Engineer: The target is a DUF1104 domain-containing protein from Helicobacter.

Target sequence: MRVLILFCFVFCMQLWSNDLENTLKTLNLPIATQEALKSAMAEYYTEKLIYQQNSDRIRNRLLQDLKNDVKVDLGEYEQAFKEVSEEYIQARIAFYCAVAKILDKTSMNELLEKILE

Starting minibinder: SAIDEVLAKAIQIVREKHSPELIPEAIQQVVELFDDFFDEHGMNKKQILAALEEMMKKVEELLKQAKTEKDKTILRILRAILKFVKTAYKFA

Folding the sequences together gives this model.
């Protein structure tokens, strides 16, 4: 049994256009800080892509079941959506925590000034 | 074991490509590696899900042993990809 999992390059570029991630690129950061941020971003980006694809997969299966008049256990679908959403929320918070640990206080203040305006 | 070997290959792919720009390619290559492994061993859905659970347990053990933040990041990315593949096969 084989599952083809496709990632669309255009979709991935859309994920990169996030305001926070773009604002981080505008900071004049030391090289070591930039490398630490790149690693944290790679991890978060993985979780974000996975969340979107898994959510689409669950939705498509639910819609197919509903179309075919299959008796649908909505509770199982609700739990599946909750699980993938919770994993993404945890990954998002972990990324914000990582940024706060990586940036010094001056850089963090500059970041917040740029995104809170 | 065969699982250890495929995991070592997956770890190396992520290690080489764990930058934000390369993550989509890393995910694709790891997924293709696992799909090829399952196909080569003639696994059905039940066997594939069991193999993925074993891989996830091995990655958790490797995370406990990891000494650097870089290695921990690589292993956490691989763990996320394994969860993704498990979900894909569960709803296939």
């Amino acid at each position: 049994m084989r599952v083809l999992i496709l990632f669309c390059f255009v979709f991935c570029m859309q994920l990169w256009s996030n305001d926070l991630e773009n604002t981080l690129k505008t900071l004049n950061l030391p090289i070591a800080t930039q490398e630490a941020l790149k690693s944290a971003m790679a991890e978060y980006y993985t979780e974000k892509l996975i969340y979107q694809q898994n959510s689409d997969r669950i939705r498509n299966r639910l819609l197919q079941d509903l179309k075919n008049d299959v008796k649908v256990d909505l509770g199982e679908y609700e739990q599946a959506f909750k699980e993938v959403s919770e994993e993404y929320i945890q990954a998002r918070i972990a990324f914000y925590c990582a940024v706060a640990k990586i940036l010094d206080k001056t850089s963090m203040n500059e970041l917040l000034e740029k995104i809170l305006e | 074991s065969a699982i250890d070997e495929v995991l070592a290959k997956a770890i190396q792919i992520v290690r080489e490509k764990h930058s934000p720009e390369l993550i989509p390619e890393a995910i694709q290559q790891v997924v293709e590696l696992f799909d090829d492994f399952f196909d080569e061993h003639g696994m059905n859905k039940k066997q594939i899900l069991a193999a993925l659970e074993e891989m996830m347990k091995k990655v958790e053990e490797l995370l406990k042993q990891a000494k650097t933040e870089k290695d921990k990041t690589i292993l956490r990315i691989l763990r996320a990809i394994l969860k993704f593949v498990k979900t894909a096969y569960k709803f296939a």

All structures and binding changes here are computed predictions, not laboratory measurements.

What does the binder replacement P20V do?

Analyst: Pro20, in the binder's second helix, rests against target Trp16, Lys38, Met41 and Ala42. The replacement is predicted to be neutral, so the starting design remains the baseline. Valine trades Lys38 for target Tyr45, suggesting that either compact, nonpolar side chain suits this patch.

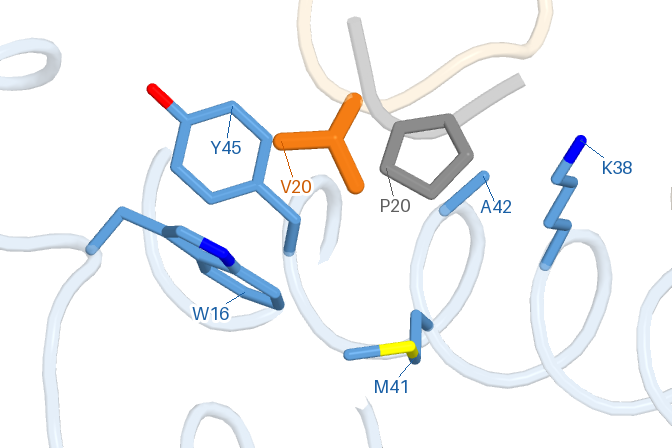
P20V, with the old side chain gray, the new one orange, and target Trp16, Lys38, Met41, Ala42 and Tyr45 blue. Dashes in these pictures mark polar contacts in a single prediction; the text follows the consensus of the predictions, so the two can differ.

Engineer: What about S1N, at the binder's amino terminus?

Analyst: Ser1 has no stable contact with the target. The calculation is indifferent to this replacement, and serine stays. Asparagine also finds no partner, which probably explains the result.

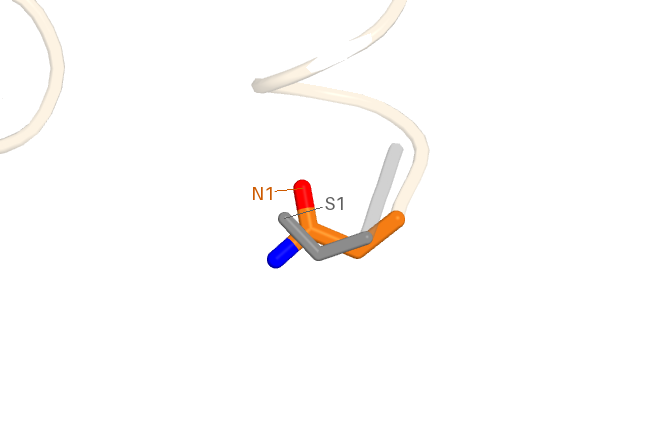
S1N, with no target residue near enough to show.

Engineer: And S19I?

Analyst: Ser19, in a binder loop, grazes target Ala42. This step is computed to be neutral and is set aside. Isoleucine only brushes target Lys38 and Ala42, so it probably buries little of its added surface.

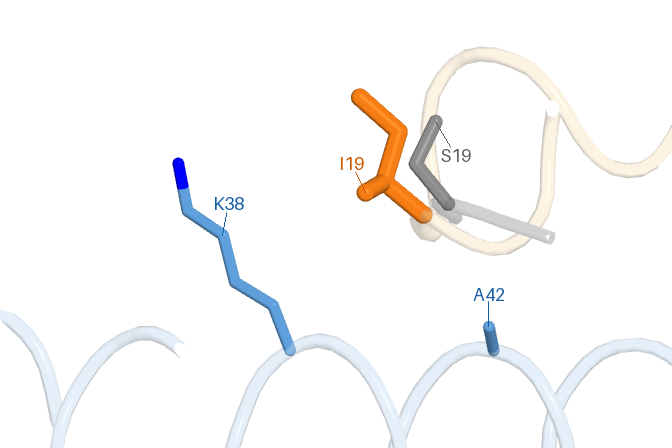
S19I beside target Lys38 and Ala42.

Engineer: How do F84M and Y89F fare together?

Analyst: Both sit in the binder's fourth helix. Phe84 lies against target Ile5, Phe7, Ile50, Gln53 and Asn54, and Tyr89 against target Met1 and Val3. The pair is disfavored by the calculation and dropped. Met84 retains only Ile50, while Phe89 hardly reaches Met1. Lost packing is the likely cause, though the cost cannot be assigned to either replacement alone.

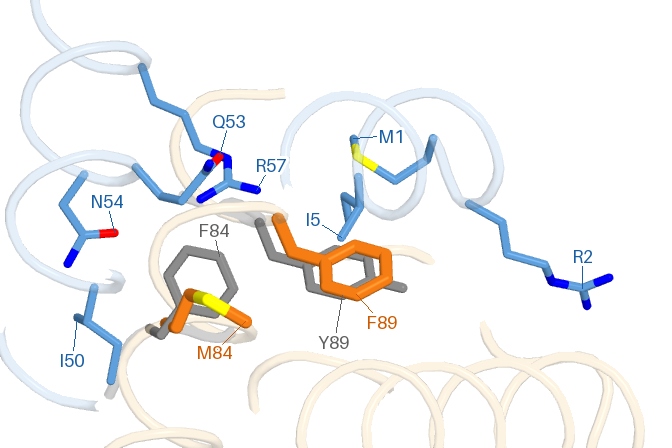
F84M and Y89F with target Met1, Ile5, Ile50, Gln53 and Asn54.

Engineer: What happens with E21D and I27M?

Analyst: In the second helix, Glu21 skims target Trp16, and Ile27 meets target Phe7 and Thr46. Predicted binding is essentially unchanged, as is the baseline. Met27 shifts to target Leu49, which binder Pro24 now touches too, so gains may offset losses.

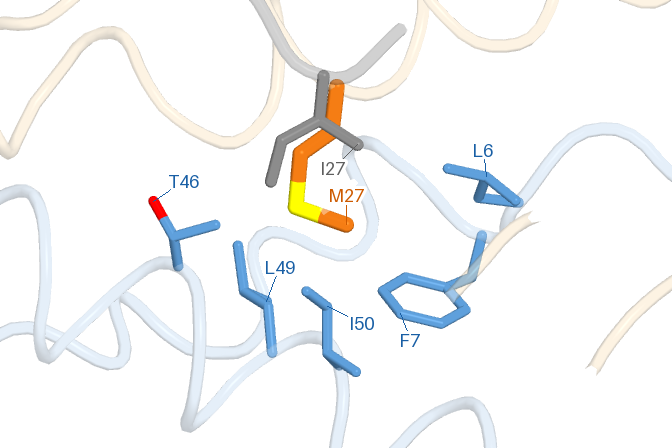
I27M among target Leu6, Phe7, Thr46, Leu49 and Ile50.

Engineer: I77L exchanges one isomer for another. What is the effect?

Analyst: Ile77, in the fourth helix, sits against target Ala42, Glu43 and Thr46. Leucine is predicted to be deleterious, so isoleucine stays. The Ala42 contact disappears, and binder Pro20 loses target Met41. New polar contacts elsewhere apparently do not compensate, suggesting that isoleucine's branching near the backbone fits this surface better.

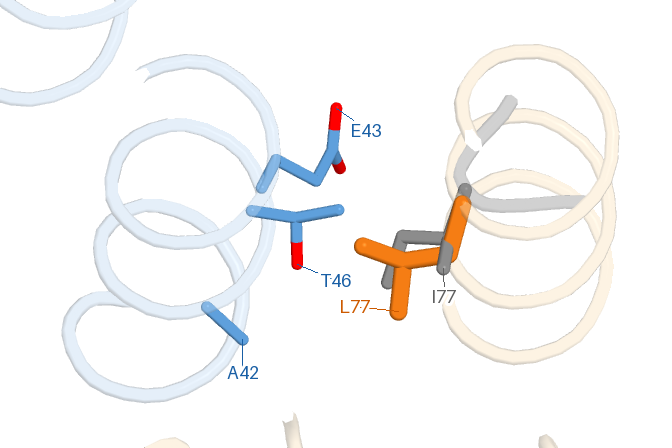
I77L facing target Ala42, Glu43 and Thr46.

Engineer: What about V31T with E32D?

Analyst: In the second helix, Val31 leans on target Ile5, while Glu32 just reaches target Arg2. The pair is computed to be favorable and becomes the baseline. Thr31 and Asp32 touch those same partners only lightly, which does not explain the gain. Elsewhere, binder Asp39 gains a salt bridge to Arg2 and binder Thr73 a hydrogen bond to target Glu43. These may help, but both also appear with the unfavorable I77L.

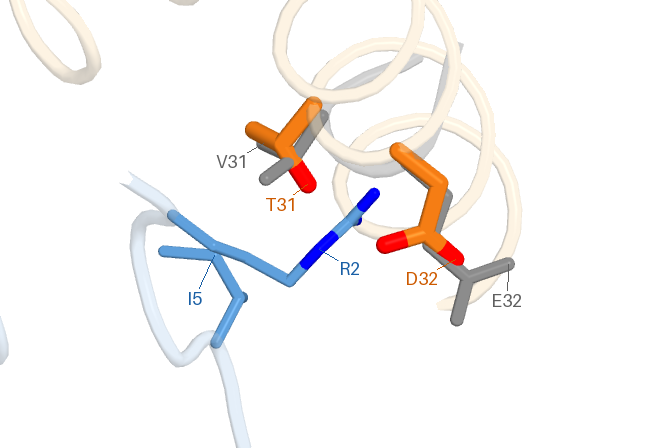
V31T and E32D near target Arg2 and Ile5.

Engineer: How does T73S compare with that baseline?

Analyst: Thr73, in the fourth helix, touches target Ser39 and Glu43 and hydrogen-bonds to the latter. The calculation favors serine, and it is carried forward. Ser73 hydrogen-bonds to both residues, while binder His18 gains contact with target Ser39 and binder Ile27 with target Thr46. Removing the methyl group plausibly lets the hydroxyl settle between its partners.

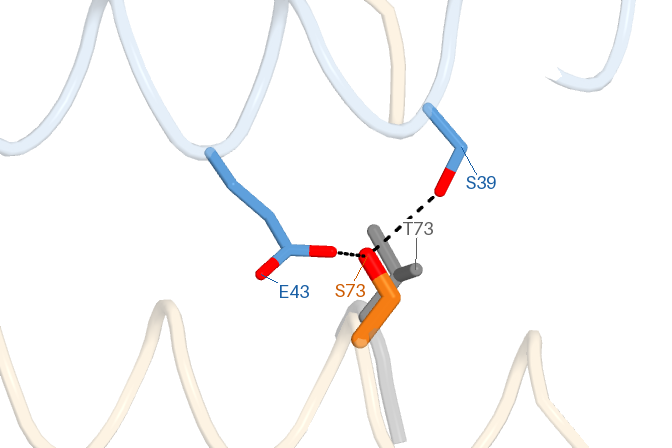
T73S with target Ser39 and Glu43.

Engineer: And K67E together with S73A?

Analyst: Lys67, in a binder loop, has no lasting target contact, whereas Ser73 makes those hydrogen bonds. This step is computed to be unfavorable and is discarded. Glu67 finds no partner, and Ala73 still touches target Glu43 but has no hydroxyl to bond with. That loss is the likelier cause, although the charge reversal could contribute.

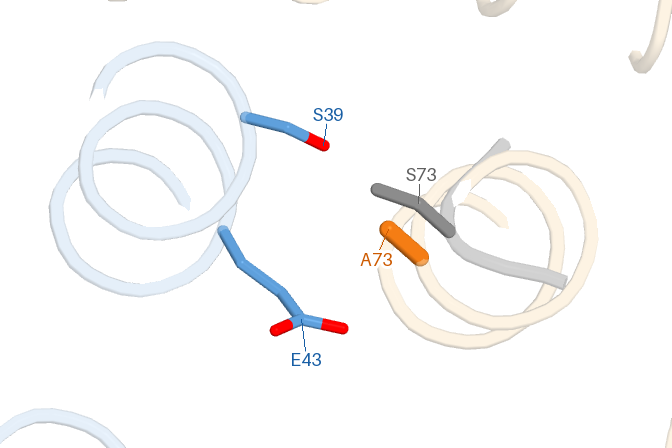
S73A with target Ser39 and Glu43.

Engineer: What does E21S do?

Analyst: In this baseline, binder Glu21 makes no consistent contact with the target. Serine is predicted to be neutral and is not adopted. It reaches target Trp16, while binder Asp35 loses a hydrogen bond to the backbone of target Val3. The changes may cancel, or both may matter little.

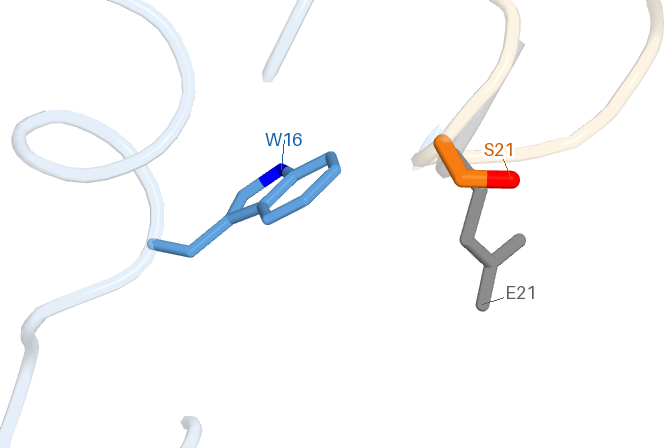
E21S next to target Trp16.

Engineer: Suppose P24A is paired with S73A?

Analyst: Pro24, in the second helix, rests on target Phe9, and Ser73 bonds to target Ser39 and Glu43. The calculation disfavors the combination, leaving the baseline in place. Ala24 has no steady partner, Ala73 loses the hydrogen bonds, and binder Ile23 and Ile27 part from target Thr46 and Leu49, respectively. Both steps containing S73A point to a useful hydroxyl, but neither isolates it.

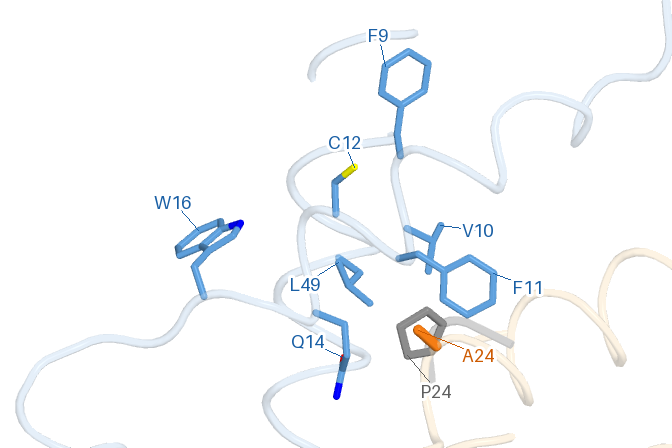
P24A with nearby target residues, including Phe9, Trp16 and Leu49.

Engineer: What about changing both prolines, with P20Y and P24V?

Analyst: Binder Pro20 now lies against target Lys38, Met41, Ala42 and Tyr45, and Pro24 against target Phe9. The predicted effect is deleterious, so both prolines stay. Tyr20 exchanges Lys38 and Ala42 for target Trp16 and Lys25, while Val24 meets target Cys12 and Tyr45. Binder Ile23, Ile27 and Asp35 all lose contacts, suggesting that the added bulk displaces the second helix.

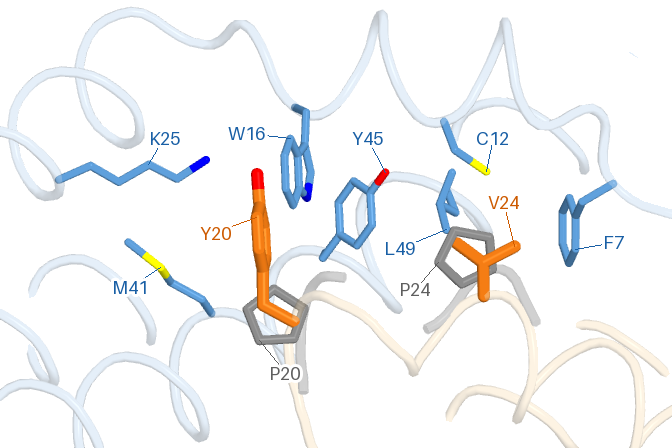
P20Y and P24V amid target Cys12, Trp16, Lys25, Met41 and Tyr45.

Engineer: How do I23R and E25D turn out?

Analyst: In the second helix, Ile23 nestles against target Ala42 and Thr46, and Glu25 grazes target Phe9. This pair is strongly disfavored by the calculation and rejected. The binder can no longer be placed reliably, so its new contacts are unknown. A long, charged arginine may be hard to accommodate in a snug, largely nonpolar site, but its effect is not separated from that of E25D.

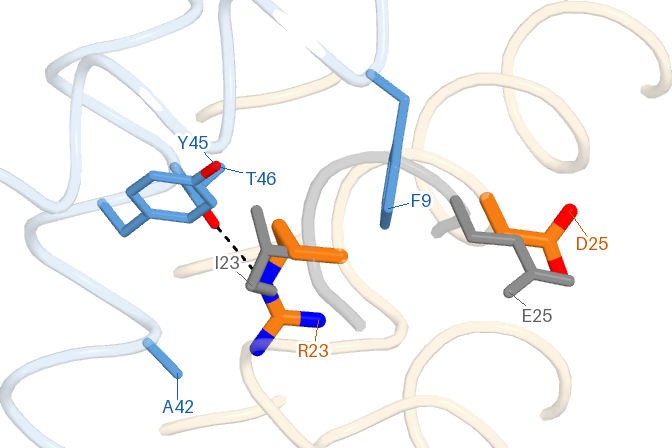
I23R and E25D with target Phe9, Ala42, Tyr45 and Thr46.

Engineer: And E21T?

Analyst: Binder Glu21 still lacks a regular partner. Threonine is neither favored nor disfavored, and the baseline stands. It meets target Trp16, and binder Gln28 picks up target Phe7. As with serine, reaching Trp16 from here seems to add little.

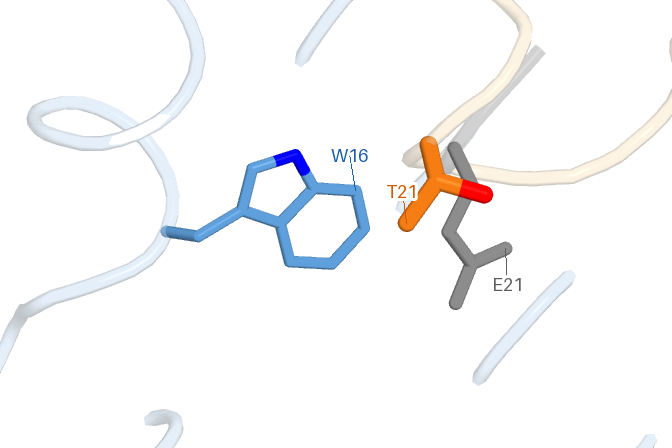
E21T beside target Trp16.

Engineer: What follows from D39V?

Analyst: Asp39, in the second helix, forms a salt bridge with target Arg2. The replacement is computed to be neutral and is not kept. Valine loses that contact, and binder Asp35 and Tyr89 lose hydrogen bonds to the target backbone, while binder His18 gains one to target Ser39. The bridge appears dispensable, perhaps because other acidic binder residues lie near Arg2.

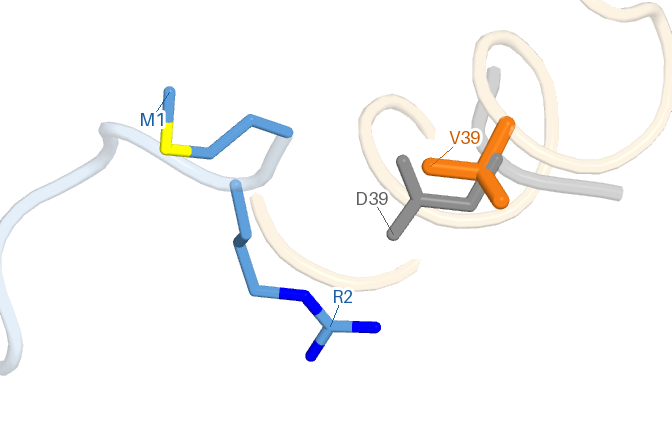
D39V near target Met1 and Arg2.

Engineer: What about L82T with A92Q?

Analyst: Leu82, in the fourth helix, has no persistent target contact, and Ala92, at the binder's carboxyl terminus, touches target Met1. The pair is predicted to be beneficial and joins the baseline. Thr82 stays out of the interface. Gln92 hydrogen-bonds to target Arg57 and the backbone of target Arg2 and Leu4, and rests against target Val3. Its amide can both donate and accept hydrogen bonds, making it the likelier source of the gain, though L82T may contribute.

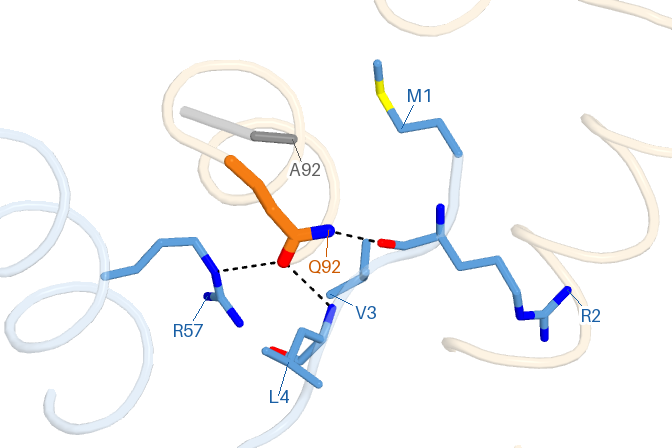
A92Q with target Met1, Arg2, Val3, Leu4 and Arg57.

Engineer: Which design ranks highest overall?

Analyst: The one carrying V31T, E32D, T73S, L82T and A92Q. The calculation strongly favors it over the start, and its interface is predicted with confidence.

Final sequence: SAIDEVLAKAIQIVREKHSPELIPEAIQQVTDLFDDFFDEHGMNKKQILAALEEMMKKVEELLKQAKTEKDKSILRILRAITKFVKTAYKFQ

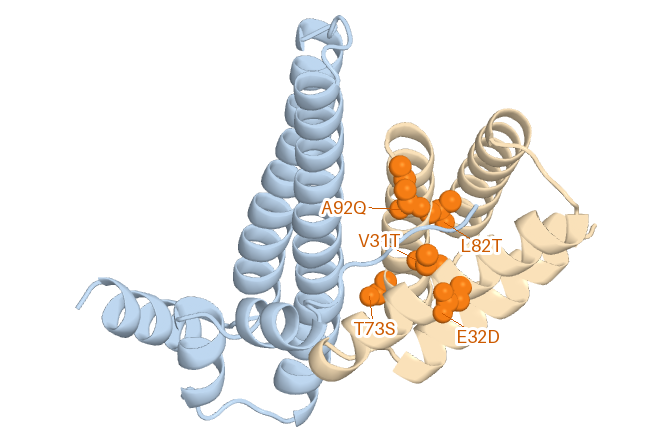
The final complex, with the target pale blue, the binder pale orange, and side chains that differ from the start as orange spheres.

Engineer: What does this target want from a binder?

Analyst: The predictions favor closely fitting nonpolar side chains around target Ala42 and Thr46: isoleucine at binder positions 23 and 77, and something compact, proline or valine, at 20. Binder Pro24 and Ile27 cover target Leu49. The binder's aromatic residues extend the interface, with Phe84 against target Ile5 and Ile50, Tyr89 against target Met1 and Val3, and Phe91, which is never varied, against target Ile58, Tyr77 and Ala80.

Among polar binder residues, they favor a small hydroxyl at 73 for target Ser39 and Glu43, and probably glutamine at 92 for the target's amino-terminal backbone. Thr31 and Asp32 are favored as a pair. Binder Asp32, Asp36 and Asp39 form salt bridges with target Arg2, although Asp39 appears expendable, and positions 1, 19 and 21 tolerate the replacements tried.

The predictions argue against leucine at 77. On the less direct evidence of paired replacements, they also discourage arginine at 23, losing the hydroxyl at 73, tyrosine at 20, replacing Pro24, and trimming Phe84 and Tyr89 together.